The target is a site-specific integrase from Alteromonadales, or possibly one domain of it.

Target sequence: MFERLPKLGVSPQVIYALKFIALTGCRPIEVTGARWSEFDFVTMLWTIPCERVKQKKGGDRIHKVPITQNMLVMLDELRSAFNYLNSDYVFPSTTSITCAPGQQPIDRHSLSRAVNRKLDQLGVPKFVPHDLRRTLATRLGDSDIGADPIVVEKILNHQLQGMQKVYNLQEYMLKRREALEKWEAKFRV

Starting binder sequence: HPLSPEERARRRRRRELIDEIQDAFREYLDTLNPEVRPLGDEERQRRLAELRRRMVRLVEELFAL

A model of the two together, with the target as the first chain:
């Protein structure tokens, strides 16, 4: 699918955002609003701050996402393509008639519109960008990856009911990284 | 127009830097794990600091291309 989208006129920001959702399981709005300042290339972690995480107003939960090798490649390609804008947005809008290029990120609804407009040309069943998260959740649990259900819940950043205790996020972080690395290996070229 | 020698060199260097960053990060993770790297605490912290500095330098070079 992703290789055919450039031929159908879908912008690179949209294509990379869809790939990020597919590879990380993050929500579309979390991906489209990503800022370069959220990425730490020493720890190889992308930290989504609490104001951008889906939760109750005033919540303080953050989401830390492993930066995998394919993510690093895509981040370098995005930077090379859009560095001239001097924007902090990883997925900058360049087509807005109301804002200068790079002043805003792409709109998450641009992902849905791009896919919907091109579905007939792709010959694939209708889907929405959020479906890519469900695909990741299902595939991580399959026997070839075999991720523990709690690791999958942490990858998806689901708020667990009632049983939250301080626990070793570093232990889950290594297992989350392993699972995502096995998943992305299935997408190699 | 075909790629200039400078653009071909930049593409080669990007690939090299991405590989070096990945290798340095794998060594960093291994150095954190006493079962993989049985080191004393001072040596461990010294090696971690060196790897952090190397990764910063590599990422800065990559993004400067």
């Amino acid at each position: 699918m992703f290789e055919r989208l450039p031929k159908l006129g879908v912008s690179p920001q949209v294509i990379y955002a869809l790939k990020f959702i597919a590879l990380t399981g993050c929500r579309p709005i979390e991906v489209t609003g990503a800022r370069w300042s959220e990425f730490d290339f020493v720890t190889m972690l992308w930290t989504i701050p609490c104001e951008r995480v889906k939760q109750k107003k005033g919540g303080d939960r953050i989401h830390k996402v492993p930066i995998t090798q394919n993510m690093l490649v895509m981040l370098d390609e995005l930077r090379s393509a859009f560095n001239y804008l001097n924007s902090d947005y990883v997925f900058p809008s360049t087509t807005s008639i109301t804002c200068a290029p790079g002043q805003q990120p792409i709109d998450r609804h641009s992902l849905s519109r791009a896919v919907n407009r091109k579905l007939d040309q792709l010959g694939v069943p209708k889907f929405v960008p959020h479906d890519l998260r469900r695909t990741l959740a299902t595939r991580l649990g399959d026997s070839d990856i075999g991720a523990d259900p709690i690791v999958v819940e942490k990858i998806l950043n689901h708020q667990l009911q009632g049983m939250q205790k301080v626990y070793n996020l570093q232990e889950y972080m290594l297992k989350r990284r392993e699972a995502l690395e096995k998943w992305e290996a299935k997408f190699r070229v | 127009h075909p790629l200039s020698p400078e653009e071909r060199a930049r593409r080669r260097r990007r690939r090299e830097l991405i590989d070096e960053i990945q290798d340095a990060f794998r060594e960093y993770l291994d150095t954190l794990n006493p079962e993989v790297r049985p080191l004393g605490d001072e040596e461990r912290q010294r090696r971690l600091a060196e790897l952090r500095r190397r990764m910063v330098r590599l990422v800065e070079e990559l993004f400067a291309l």

All structures and effects here are computed, not measured, with each outcome drawn from a comparison of predicted interfaces.

## Variant 1

Problem: Are Arg14His and Leu29Trp, both in the binder's first helix, expected to increase affinity?

Solution: No; a decrease is expected, so the starting design remains the incumbent, the best so far. Arg14 forms a salt bridge with target Asp76 and a hydrogen bond to target Ser80, while Leu29 only grazes target Leu174 and Arg177. The variant has no reliable pose, and either replacement could be responsible.

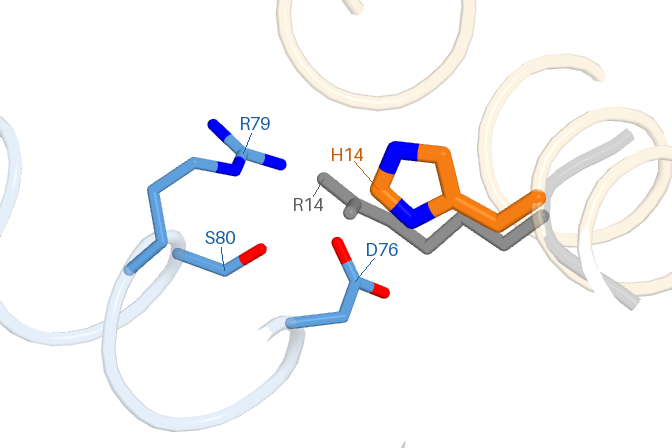
Arg14His, with the old side chain gray, the new one orange, and target Asp76, Arg79 and Ser80 blue. Here and below, any dashes link polar atoms that lie close in one sampled model; only those that persist from model to model count as bonds in the text.

## Variant 2

Problem: Would Phe25Met in the first helix, with Leu65Val at the C-terminus, hurt binding?

Solution: Yes, the pair is predicted to hurt and is dropped. Phe25 rests against target Thr43, Met44 and Arg177, whereas Leu65 has no lasting contact. The variant cannot be placed confidently. Losing the ring is the likelier cause, though it is not isolated.

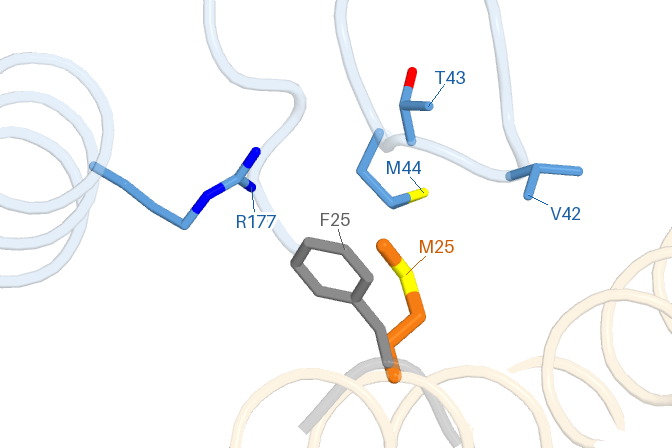
Phe25Met laid onto the earlier design's pose, with target Thr43, Met44 and Arg177.

## Variant 3

Problem: Compared with the incumbent, does Phe25Asn with the second-helix replacement Phe63Glu improve binding?

Solution: No, predicted binding declines, and both phenylalanines stay. Phe63 lies against target Phe41 and Arg79, so two contacting rings give way to smaller polar groups at once. No dependable pose emerges to separate their effects.

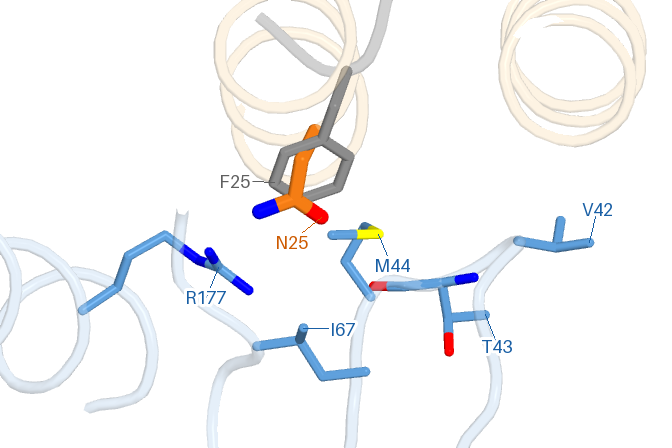
Phe25Asn with target Thr43, Met44 and Arg177.

## Variant 4

Problem: Is Phe25His expected to increase affinity?

Solution: Yes, an increase is expected, and this becomes the incumbent. His25 keeps the packing against target Met44 and Arg177 and adds a hydrogen bond to Arg177, although contact with target Thr43 lapses, as does binder Met55's with target Val42. A flat ring with polar atoms seems to suit this partly polar patch.

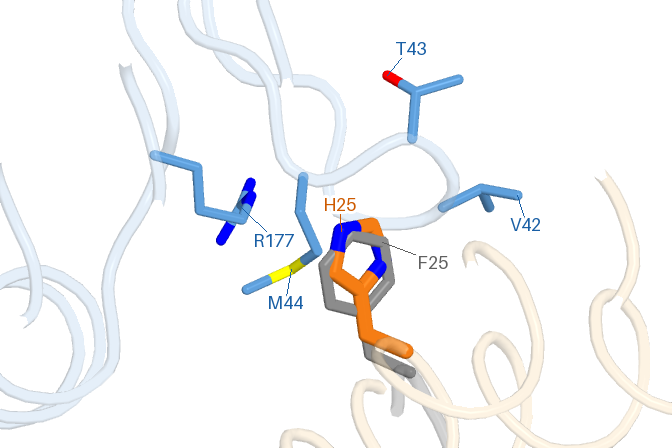
Phe25His with target Thr43, Met44 and Arg177.

## Variant 5

Problem: Would Gln22Met, in the first helix, hurt how the binder sticks?

Solution: No, it is predicted to help greatly and is kept. Gln22 packs only against target Gln69, while methionine also reaches target Met44 and Thr68. Binder Met55 regains target Val42 too. The flexible, nonpolar side chain probably fills this space better than an amide does.

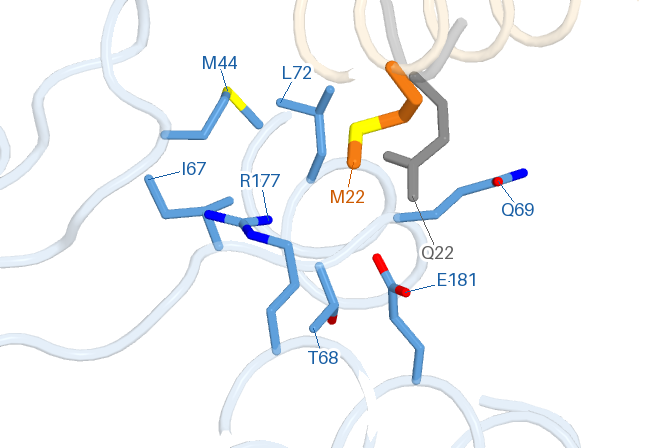
Gln22Met with target Met44, Thr68 and Gln69.

## Variant 6

Problem: Does the Leu62Glu version, altered in the second helix, bind better than the incumbent?

Solution: No, predicted binding declines sharply, so leucine stays. Leu62 sits against target Asp76. Glutamate brings a second negative charge close to that aspartate, and repulsion is the probable cost.

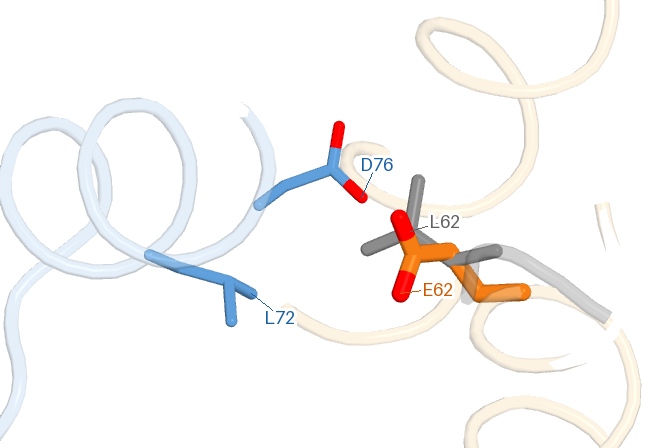
Leu62Glu with target Leu72 and Asp76.

## Variant 7

Problem: Is Val59Leu, in the second helix, expected to increase affinity?

Solution: Yes, an increase is expected, and it is carried forward. Valine touches target Phe41, but the longer leucine spans both Phe41 and Val42, plausibly covering more of this hydrophobic loop. Meanwhile, contact with target Leu72 passes from binder Ile21 to Met22.

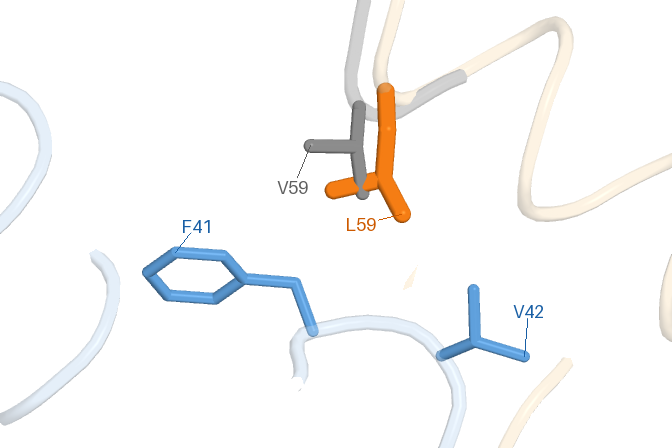
Val59Leu with target Phe41 and Val42.

## Variant 8

Problem: Would His25Pro hurt binding?

Solution: Yes, it is predicted to hurt badly and is discarded. In the incumbent, His25 now lies against target Thr43 and Met44; with proline, the pose becomes uncertain. Proline removes the aromatic ring and lacks the backbone NH that a helix needs, so it may also distort the first helix.

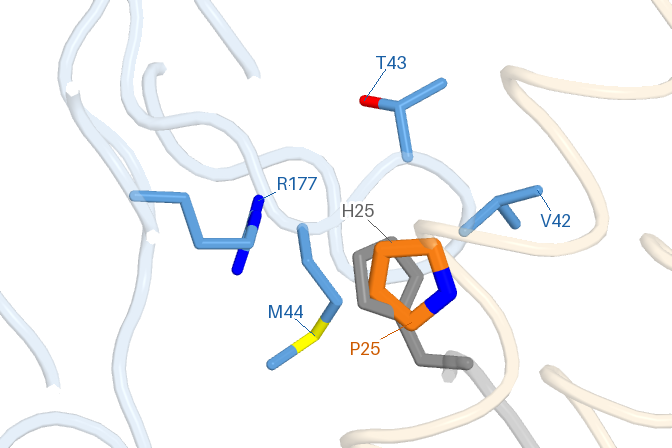
His25Pro with target Thr43 and Met44.

## Variant 9

Problem: Do Leu29Ala and the second-helix replacement Arg52Phe improve binding over the incumbent?

Solution: No, predicted binding falls steeply, and neither is kept. Leu29 now meets target Leu174, and Arg52 leans on target Val42. Alanine may be too short, or phenylalanine too rigid, but the variant has no trustworthy pose to settle the matter.

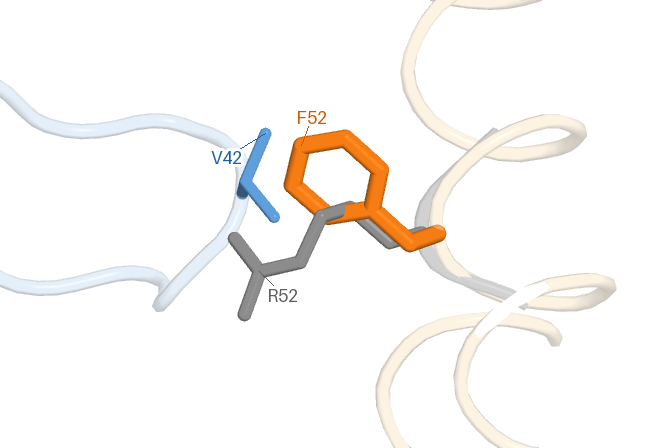
Arg52Phe with target Val42.

## Variant 10

Problem: Are Leu32Glu in the first helix and Met55Lys in the second expected to increase affinity?

Solution: Yes, an increase is expected, and both join the incumbent. Neither residue at position 32 holds a steady target contact. Lys55 preserves methionine's packing against target Val42 and adds a hydrogen bond to its backbone, while binder Arg14 stops packing against target Asp76. The new bond may explain the gain, but neither replacement is tested alone.

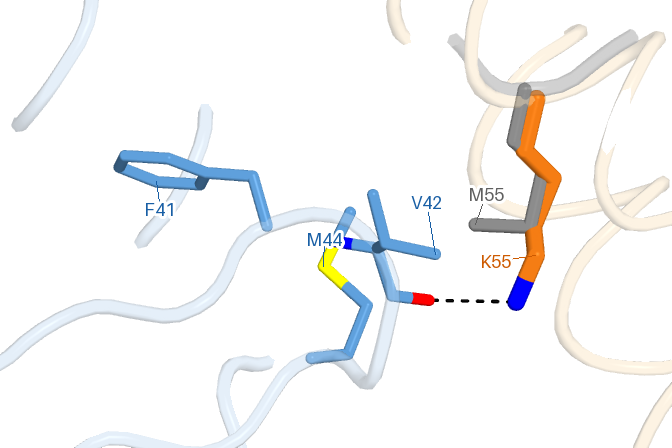
Met55Lys with target Phe41, Val42 and Met44.

## Variant 11

Problem: Would Arg15Trp in the first helix, together with Phe63Tyr, hurt binding?

Solution: Yes, the pair is predicted to hurt, so the incumbent stands. Trp15 still touches target Val73 but forfeits arginine's salt bridge with target Glu77. Tyr63 stays against target Arg79, yet loses a backbone hydrogen bond to it and the contact with target Phe41. Either set of losses could matter.

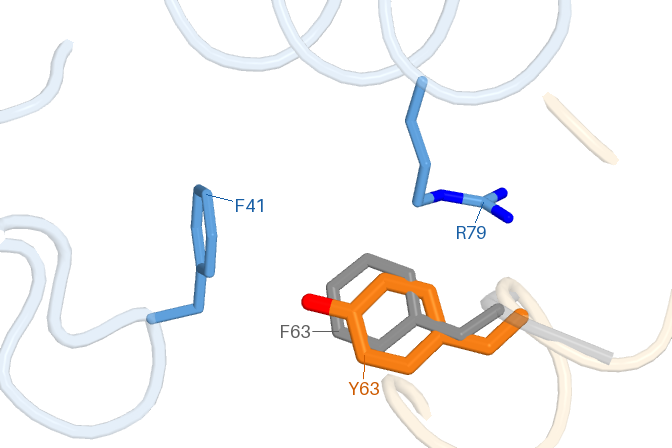
Phe63Tyr with target Phe41 and Arg79.

## Variant 12

Problem: Does the Arg11Lys version, altered in the first helix, bind better than the incumbent?

Solution: No, predicted binding is on a par, and arginine stays. Neither side chain engages the target consistently in this comparison, and the positive charge is conserved.

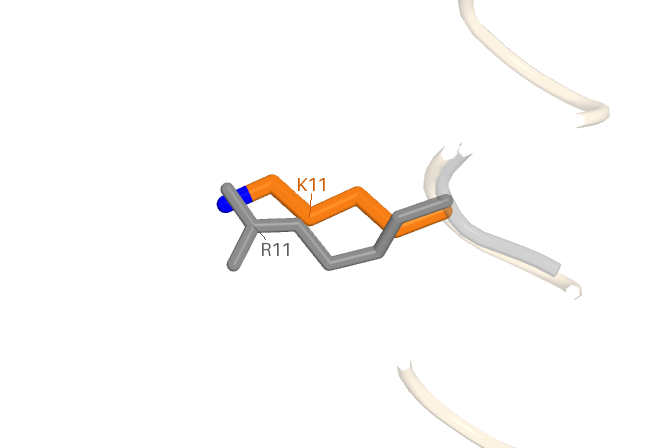
Arg11Lys, with no target residue near enough to draw.

## Variant 13

Problem: Are Asp19Thr, in the first helix, and Leu62Met expected to increase affinity?

Solution: Yes, an increase is expected, and both are adopted. Thr19 keeps aspartate's hydrogen bond to target Gln69 without the charge. Where Leu62 presses against target Asp76, methionine merely brushes Leu72, Asp76 and Arg79. Binder Arg14 resumes packing against Asp76. These contacts do not clearly explain the gain or assign it to either replacement.

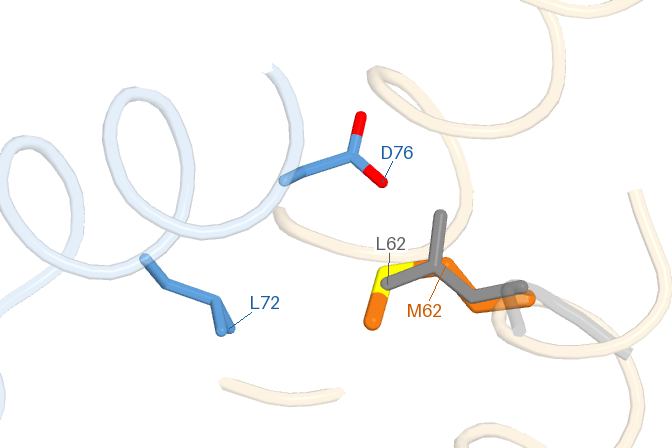
Leu62Met with target Leu72 and Asp76.

## Variant 14

Problem: Would Arg14Asn hurt binding?

Solution: No, it is predicted to have no real effect, and arginine is retained. Asn14 packs against and hydrogen-bonds to target Asp76. It gives up the salt bridge there and the bond to target Ser80, but also removes a positive charge near target Arg79. Binder Ile18 loses contact with Asp76. Neighbours appear to compensate: binder Arg10 pairs with Asp76, and both Arg10 and binder Glu7 bond to Ser80.

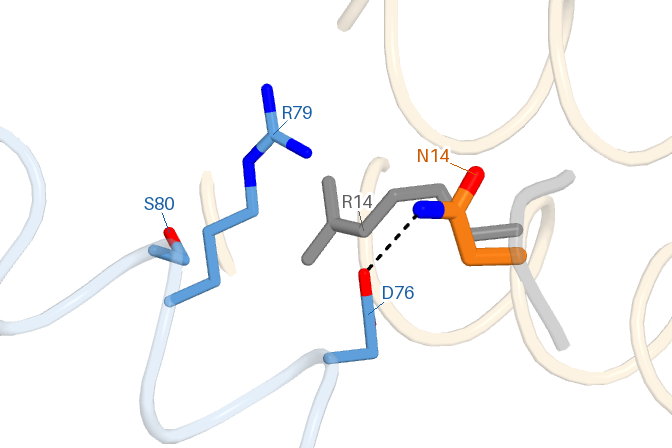
Arg14Asn with target Asp76, Arg79 and Ser80.

## Variant 15

Problem: Does the version with Arg52Met and Met62Asp improve on the incumbent's binding?

Solution: No, predicted binding declines sharply, and both are rejected. Met52 meets target Val42 as arginine does, while Asp62 has no stable contact. Binder Arg14 loses its packing against target Asp76 and its bond to target Ser80. Added packing by binder Lys55 and Phe63 does not make up the loss. Given Leu62Glu, the acid near Asp76 is the stronger suspect, though it is not isolated here.

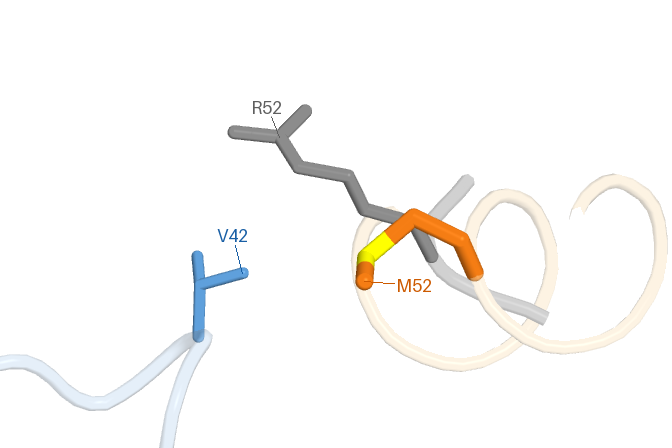
Arg52Met with target Val42.

## Variant 16

Problem: Is Met22Gln expected to increase affinity?

Solution: No; a large decrease is expected, so methionine stays. Met22 nestles among target Met44, Thr68, Gln69 and Leu72. Glutamine packs only against Gln69, though it bonds to the Thr68 backbone. Binder Ile18 also loses target Asp76, and binder Thr19 its bond to Gln69. This reversal supports the inference that broad nonpolar packing is worth more here than one hydrogen bond.

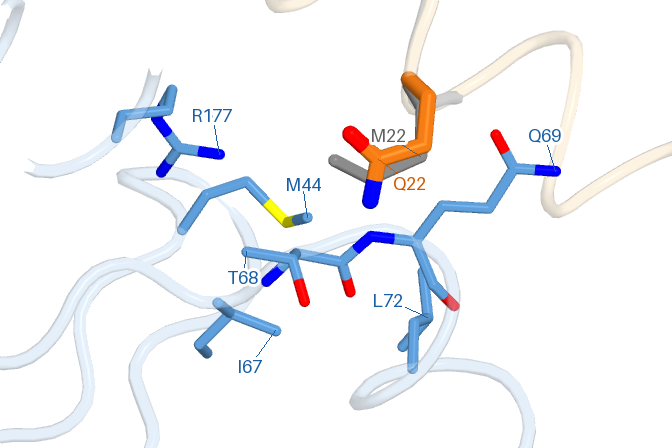
Met22Gln with target Met44, Thr68, Gln69 and Leu72.

## What the target wants

The best design is variant 13, carrying Asp19Thr, Gln22Met, Phe25His, Leu32Glu, Met55Lys, Val59Leu and Leu62Met. Its modelled interface is confident, and its predicted binding is far better than the starting design's.

Final binder sequence: HPLSPEERARRRRRRELITEIMDAHREYLDTENPEVRPLGDEERQRRLAELRRRKVRLLEEMFAL

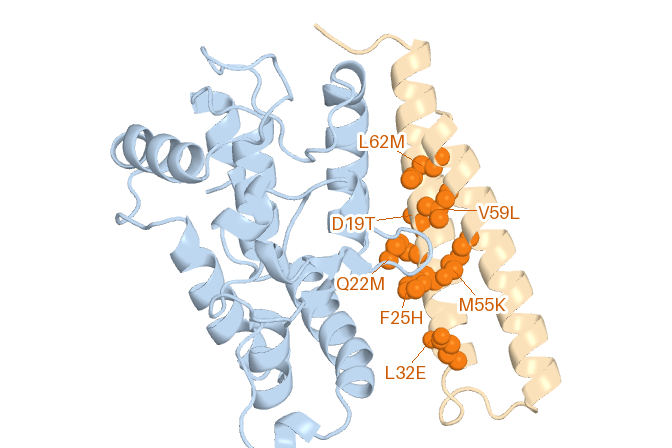
The final complex, with the target pale blue, the binder pale orange and side chains that differ from the start as orange spheres.

On the binder's first helix, the predictions most clearly favor methionine at 22, packed among target Met44, Thr68, Gln69 and Leu72. At 25 they favor an aromatic ring beside target Thr43 and Met44, with histidine ahead of phenylalanine. Binder Ile18 and Leu29 add nonpolar contacts, and Thr19 bonds to target Gln69. Binder arginines 11, 14, 15 and 26 pair with target Asp76, Glu77 and Glu181, although Lys11 or Asn14 does about as well.

On the second helix, the predictions favor covering target Phe41 and Val42, with leucine over valine at 59, supported by binder Arg52, Val56 and Phe63. Lysine at 55 offers a bond to the Val42 backbone, though its benefit is seen only alongside Leu32Glu. Position 62, near target Asp76, does best with uncharged leucine or methionine.

The predictions argue most strongly against an acid at 62, proline at 25 and glutamine at 22. Replacing binder Arg15, Leu29, Arg52 or Phe63 also fares poorly, but only in paired changes, so those warnings are less certain.